# Side-chain replacements in a minibinder against a HicB antitoxin

A lone phenylalanine sat in a loop of the target site, alongside strands that mixed aliphatic and acidic residues. The target was the HicB-family antitoxin component of a Ruminococcus toxin-antitoxin system, and its designed partner was an 83-residue minibinder. All structures and outcomes described here were computed, not measured.

Target sequence: MAKTIYTQFDEMVNYDNIVIVGVKPIFEEDENDEGKVSVLLDYEMFGRDVTGMEIPFGLYSTREEAEKAVKALHEWFSNQAYAVYEVPKPEGADT

Starting binder: SLADMFYLDSVEFSPLRRLDERRYEGIATVRATFLGRPRVRVFVVEGTLEEDDDGILFQNMDGIAKNGNGATFYIKASKLDLQ

Co-folded model of the target and the binder:
């Protein structure tokens, strides 16, 4: 059966084409006349497809939340309870 | 990459409390925009004023970002309120 991931960004992704699911930090850097900044803003849950393209599944403010989302995806796949998995939004997601 | 969709709007520091001869602590508030929506991140930071440098290197002490992944800031001392 076809399996679909509905991402936090309202995209439908065919899970059969995903070879890796992982978590990576998202840093934003800036340098100006006041100084230099490197800030970890979020953690990205992502999938990498068969062509090597990375597809963002979701953003979380902590690594633990992102890793929990990866584990939940694995549990969904293992249980096969339904055809569409909706990537969870982070708790307190409006920021 | 999603990093390209973030835009840093500002980094603001509270007045900084002196801990000892060259160390300071305070709050850094980072405001960013992601896909047109505001994002705010607040860090408890500690930094050291270098004797031969005009800046302070701050690291996140007790961040809102868990697991010790936070922020580094190198800011000119003239831009800070040092108490």
């Amino acid at each position: 059966m076809a399996k679909t991931i509905y991402t936090q960004f309202d995209e439908m992704v065919n899970y059969d084409n995903i070879v890796i699911v992982g978590v990576k930090p998202i840093f934003e850097e800036d340098e100006n006349d006041e100084g230099k900044v490197s800030v970890l803003l979020d953690y990205e849950m992502f999938g990498r497809d068969v062509t090597g393209m990375e597809i963002p599944f979701g953003l979380y403010s902590t690594r633990e939340e992102a890793e929990k989302a990866v584990k939940a995806l694995h549990e969904w796949f293992s249980n096969q309870a339904y055809a569409v998995y909706e990537v969870p939004k982070p708790e307190g997601a409006d920021t | 990459s999603l990093a390209d969709m973030f835009y840093l709007d500002s980094v603001e520091f509270s007045p900084l409390r002196r801990l000892d001869e060259r160390r300071y602590e305070g709050i850094a508030t980072v405001r960013a925009t992601f896909l047109g929506r505001p994002r705010v991140r607040v860090f408890v930071v500690e930094g050291t004023l270098e004797e031969d440098d005009d800046g302070i290197l701050f690291q996140n002490m007790d961040g809102i970002a868990k697991n010790g992944n936070g922020a580094t800031f190198y800011i000119k001392a003239s831009k800070l309120d040092l108490q």

In the starting model, the binder's sixth strand paired backbone to backbone with target E34, K36, S38 and L40. Hydrophobic side chains covered target F9, V37, V39 and L59, and binder R39 and R41 formed salt bridges with target D42. Each candidate was compared with its parent, the best design up to that point. Replacements always refer to the binder.

1. F6→T, L8→I and F34→Y together increased predicted affinity greatly. The pose shifted: loop residue 6 left target I26, L41 and L59 to hydrogen-bond with target D30, while I8 on strand 1 added contacts with target D30 and V37. On strand 3, Y34 exchanged target F9 for I26 and hydrogen-bonded to target E44. The new polar bonds may have favored this pose, although no single replacement could be credited. All three were carried forward.

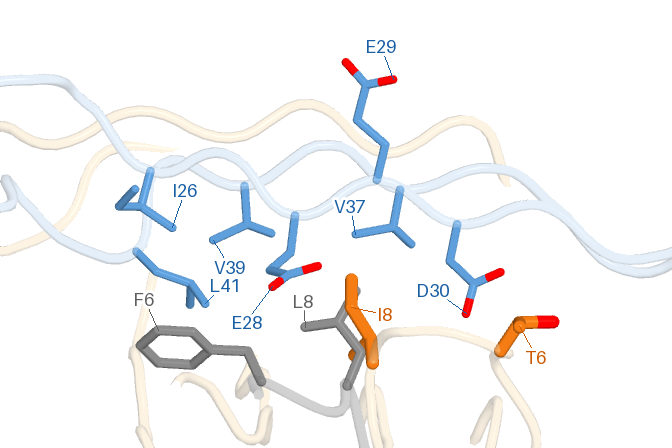
L8→I and F6→T near target I26, E28, D30, V37 and L41, with old side chains gray, new ones orange and target residues blue. Here and below, any dashes link polar atoms that lie close in one sampled model; the text goes by what most predictions agree on, which may be fewer bonds.

2. With I75→Q and K76→R on strand 6, the candidate was predicted to bind far worse. Q75 traded contact with target G35 for a hydrogen bond to the target E34 backbone, while R76 kept the lysine's interactions. Binder M5 and T6 also lost contacts with target D30. The glutamine's bond may have been poor compensation for lost nonpolar contact.

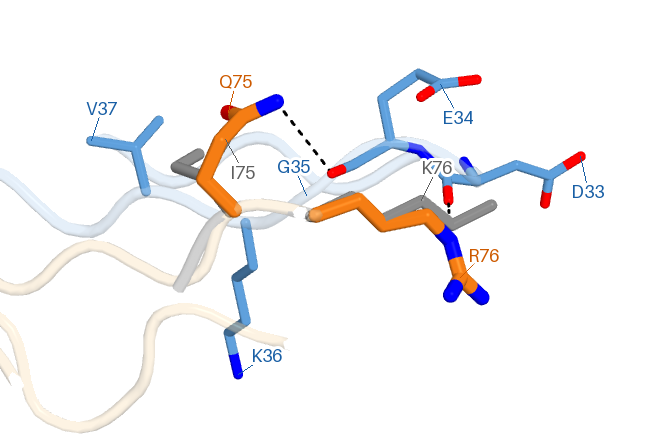
K76→R and I75→Q beside target residues D33 through V37.

3. Predicted affinity increased with Y34→V and G70→P. V34 gave up the hydrogen bond to target E44 but added target L41 and D42 to its contacts with I26 and L59, suggesting that a compact side chain fitted this largely hydrophobic patch. P70 kept the backbone bond to target L40 and now rested against that residue, perhaps also stiffening strand 6. Both replacements entered the new parent.

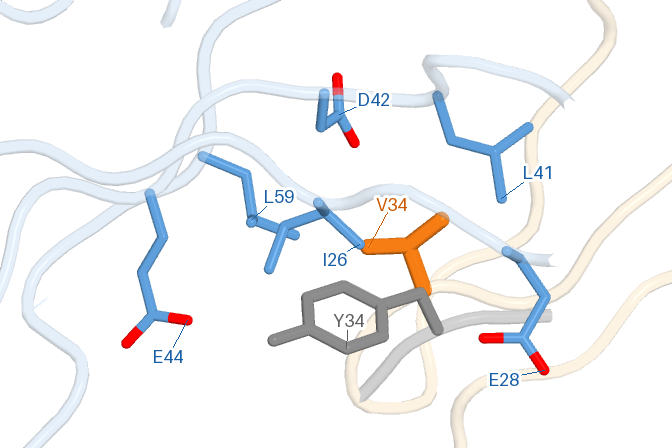
Y34→V among target I26, L41, D42, E44 and L59.

4. Y7→A, V30→Y and N67→H brought a large decrease in predicted affinity. Position 7 only grazed target E28 in either form. On strand 3, Y30 reached target L41 as well as V39, while loop residue H67 lost the asparagine's close contact with target T62. The tyrosine may have crowded the interface, since binder L35 and R37 also lost contacts.

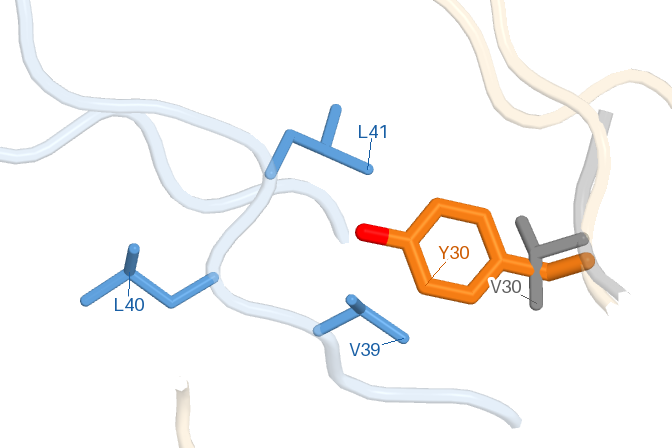
V30→Y next to target V39, L40 and L41.

5. The candidate carrying L35→E, N69→E and K76→R was predicted to bind much worse. Loop residue L35 had nestled among target F9, E44, P56 and L59; glutamate lost P56 and brought a negative charge close to E44, a plausible source of repulsion. E69 exchanged a hydrogen bond to the target S61 backbone for one to target Y43, and R76 retained only its backbone bond to target E34.

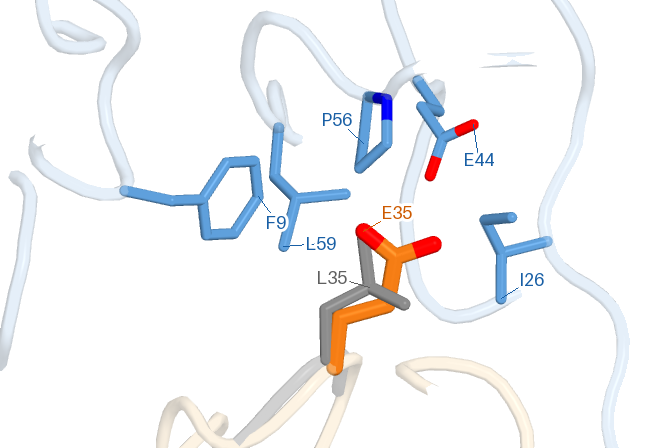
L35→E with target F9, I26, E44, P56 and L59.

6. Predicted affinity decreased sharply after V34→Y and Y74→E. The returning tyrosine regained its hydrogen bond to target E44 but surrendered target L41 and D42. E74 preserved strand pairing with target K36 and also lay against it. Together with candidate 3, this suggested that valine suited position 34 better than tyrosine, although neither comparison isolated it.

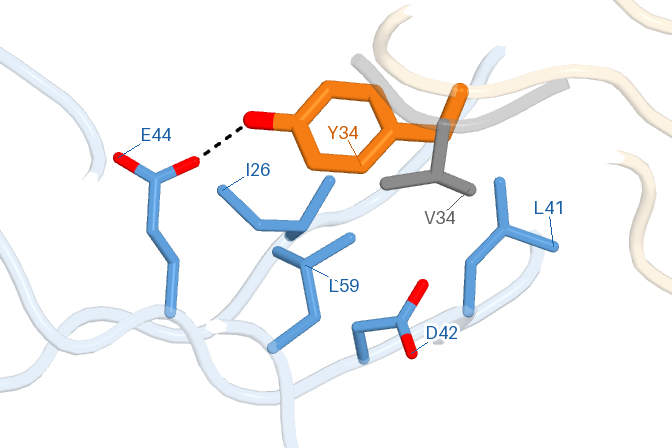
V34→Y facing target I26, L41, D42, E44 and L59.

7. A32→L, P70→K and K79→T gave a candidate predicted to bind far worse. L32 still touched target L41, and T79 still touched target E34. K70 maintained the backbone bond to target L40 without the proline's close fit against it. Losing the rigid ring, or adding bulk at position 32 on strand 3, could have contributed.

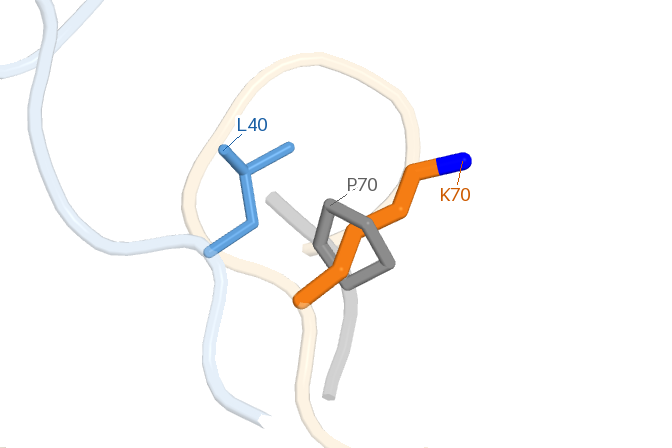
P70→K beside target L40.

8. R39→D with F58→I decreased predicted affinity. On strand 4, the salt bridge from R39 to target D42 gave way to neighboring negative charges, and binder V34 also lost contact with D42. Because F58 had only brushed target E34, the charge reversal seemed the likelier cause.

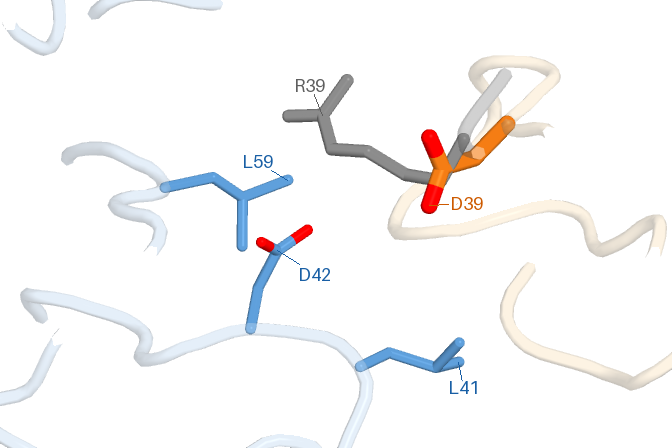
R39→D near target L41, D42 and L59.

9. After R17→K and K66→D, predicted affinity was essentially unchanged. Neither position 17 on strand 2 nor position 66 in a loop had a lasting target contact before or after, which probably explained why even a charge reversal was tolerated. The parent was retained.

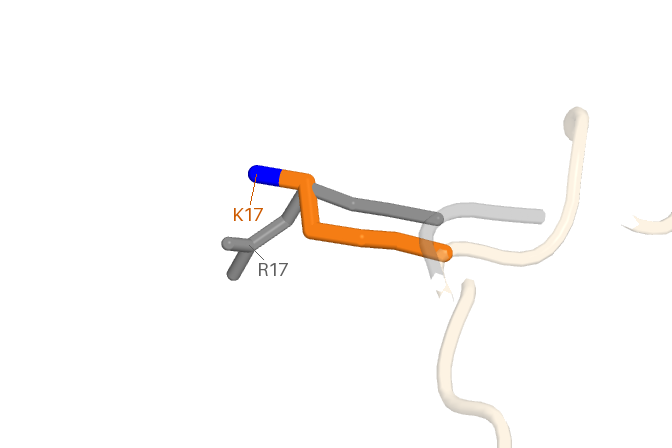
R17→K, with no target residue close enough to be drawn.

10. With R41→E and I75→R, the binder was predicted to bind worse. From strand 4, R41 had hydrogen-bonded to the target L41 backbone and formed a salt bridge with target D42. Glutamate, lacking both the donor groups and the positive charge, made neither interaction. Position 75 touched the target only lightly in both designs, which pointed toward R41 as the more important loss.

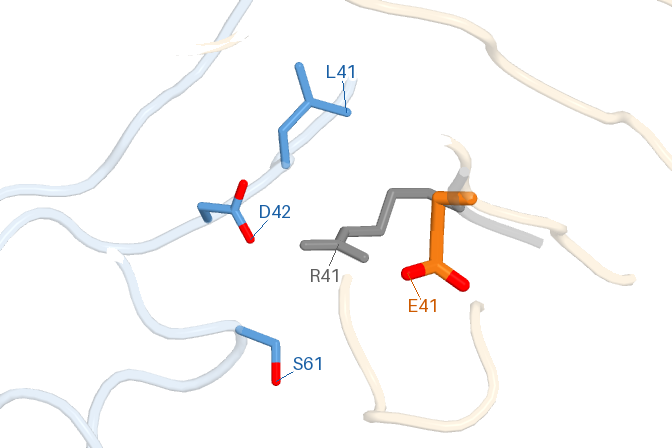
R41→E with target L41, D42 and S61.

11. A decrease in predicted affinity followed L2→I and R37→E. Loop residue 2 lost its contact with target F9. R37 on strand 4 had lain against target F9 and L59 while hydrogen-bonding to the target Q8 backbone, and E37 kept only L59. Both replacements thus drew the binder away from the phenylalanine loop, which may have accounted for the result.

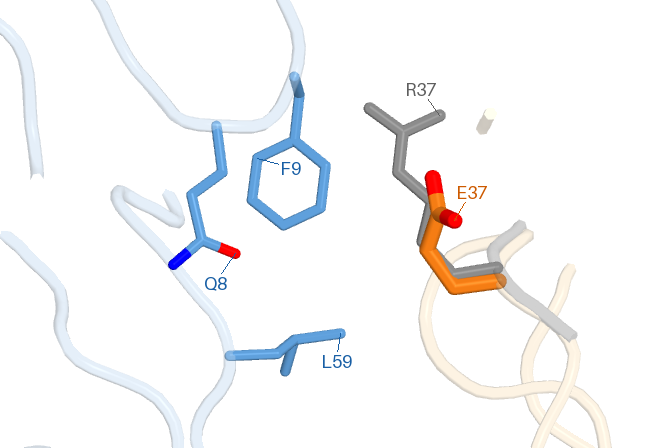
R37→E near target Q8, F9 and L59.

12. R39→Y and N69→D decreased predicted affinity greatly. Y39 hydrogen-bonded to target D42 and touched target L59, but a neutral phenol could not reproduce the salt bridge. D69 on strand 6 stayed against target L40 but lost the bond to the target S61 backbone, as might be expected on removing an amide donor. The shift toward negative charge may also have suited this acidic site poorly.

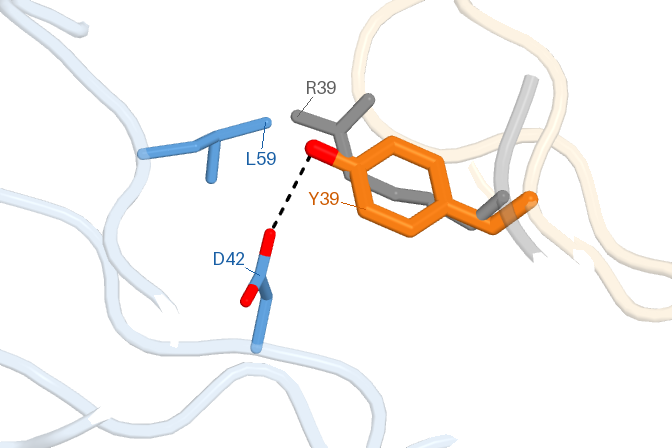
R39→Y beside target D42 and L59.

13. The combination of R37→L, T72→F and K76→N was predicted to bind worse. F72 and N76 preserved their predecessors' contacts, including the strand pairing with target S38 and E34. L37 still met target F9 but no longer reached target L59 or the Q8 backbone. This hinted that arginine's length and polar tip mattered, although the other replacements could not be excluded.

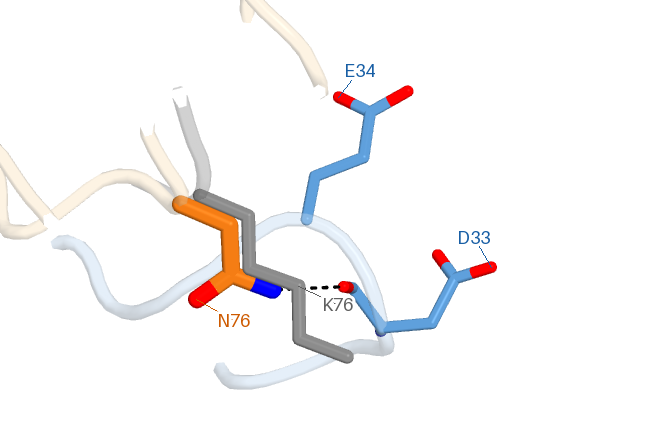
K76→N next to target D33 and E34.

14. Predicted affinity decreased with R37→M and R39→I. M37 retained only target F9, as leucine had, and I39 exchanged the salt bridge with target D42 for nonpolar contact with target L41. Hydrophobic contact apparently did not make up for the polar interactions of these arginines.

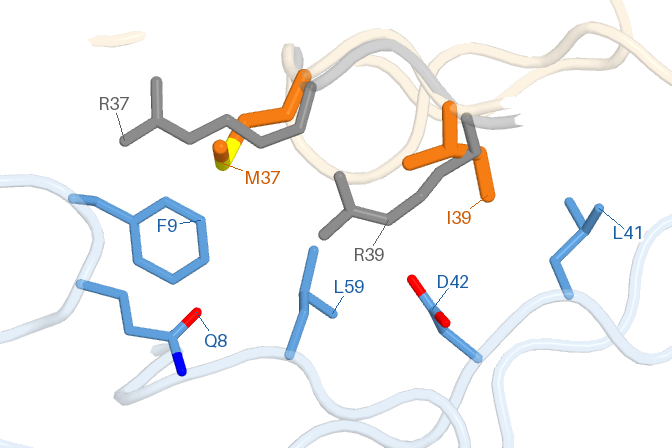
R37→M and R39→I among target Q8, F9, L41, D42 and L59.

15. R39→Q, R41→K and I75→V produced a candidate predicted to bind worse. Q39 only skimmed target D42, whereas K41 preserved its predecessor's interactions and added a hydrogen bond to target S61. V75 remained marginal to the interface. The lost salt bridge at position 39 was a plausible cause, consistent with the other replacements there.

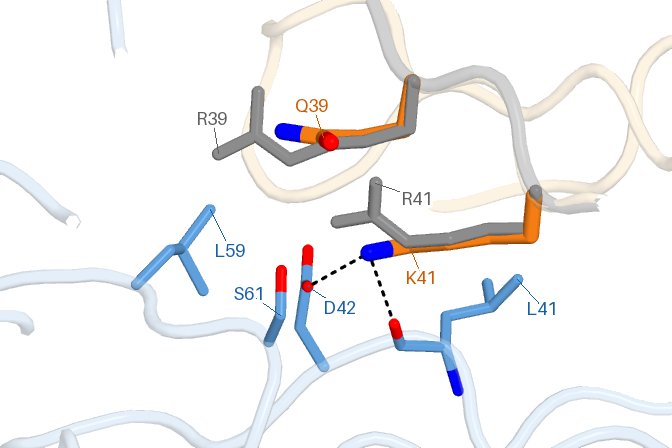
R41→K and R39→Q with target L41, D42, L59 and S61.

16. F43→Y and K76→R left predicted affinity about the same. Y43 on strand 4 stayed against target V39 and added a hydrogen bond to the target L40 backbone. R76 kept its hydrogen bonds to target D33 and E34 but no longer nestled against E34. Unless opposing effects canceled, R76 was tolerated, suggesting that its companion replacements caused the losses in candidates 2 and 5. The parent stayed in place.

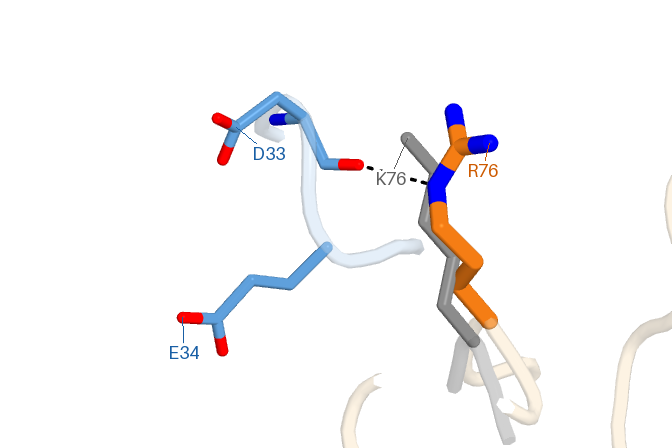
K76→R beside target D33 and E34.

17. With V11→S and N69→Y, predicted affinity decreased. V11 on strand 1 had covered target V37, which the small, polar serine scarcely reached. Y69 remained against target L40 but, like glutamate and aspartate at this position, lacked the bond to the target S61 backbone. Either loss could have mattered.

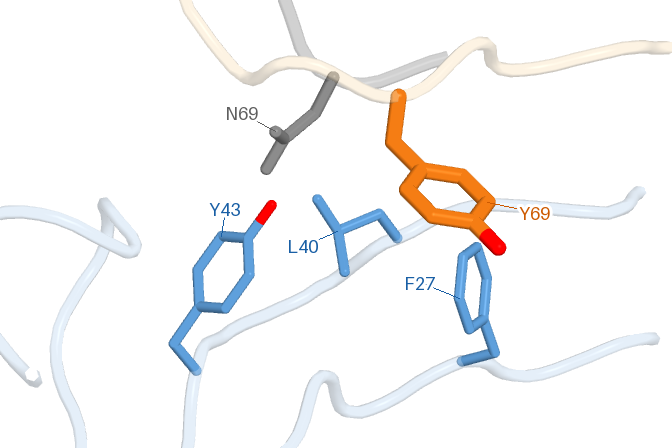
N69→Y near target F27, L40 and Y43, with the old binder laid onto the new pose.

The best design overall was candidate 3, predicted to bind far better than the start. It differed from the starting binder by F6→T, L8→I, F34→V and G70→P.

Final binder: SLADMTYIDSVEFSPLRRLDERRYEGIATVRATVLGRPRVRVFVVEGTLEEDDDGILFQNMDGIAKNGNPATFYIKASKLDLQ

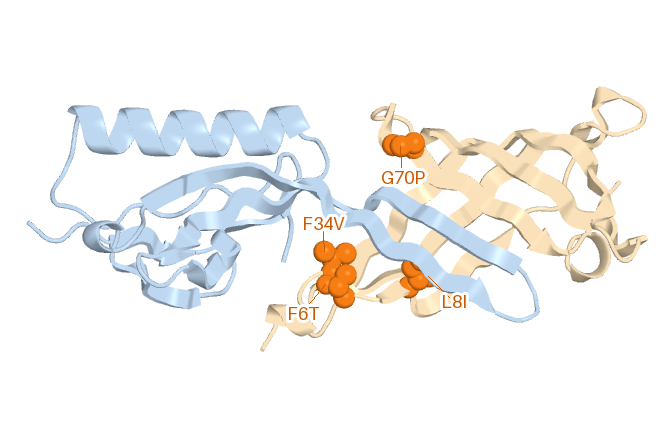
The final complex, with the target pale blue, the binder pale orange and side chains that differ from the start as orange spheres.

Against this target, the predictions favored a strand paired with the target backbone through binder positions 70, 72, 74 and 76, with proline at 70 against target L40. They also favored aliphatic side chains on the hydrophobic surface: binder V11 on target V37, V30 on target V39, A32 on target L41, V34 by target I26 and L59, and L35 by target F9 and P56. Binder I8 lay against target E28 and D30, and position 43 accepted phenylalanine or tyrosine.

The preferred polar residues were arginine at binder position 37 for the target Q8 and F9 loop, arginines at 39 and 41 for target D42, and asparagine at 69 for the target S61 backbone. Lysine preserved the contacts at 41, although its candidate was predicted to bind worse.

Because replacements came in groups, these individual preferences remained inferences. Within that limit, the predictions argued against acidic side chains facing target D42 or E44, extra bulk at binder positions 30, 32 and 34, and exchanging the arginines at 37 and 39 for neutral residues.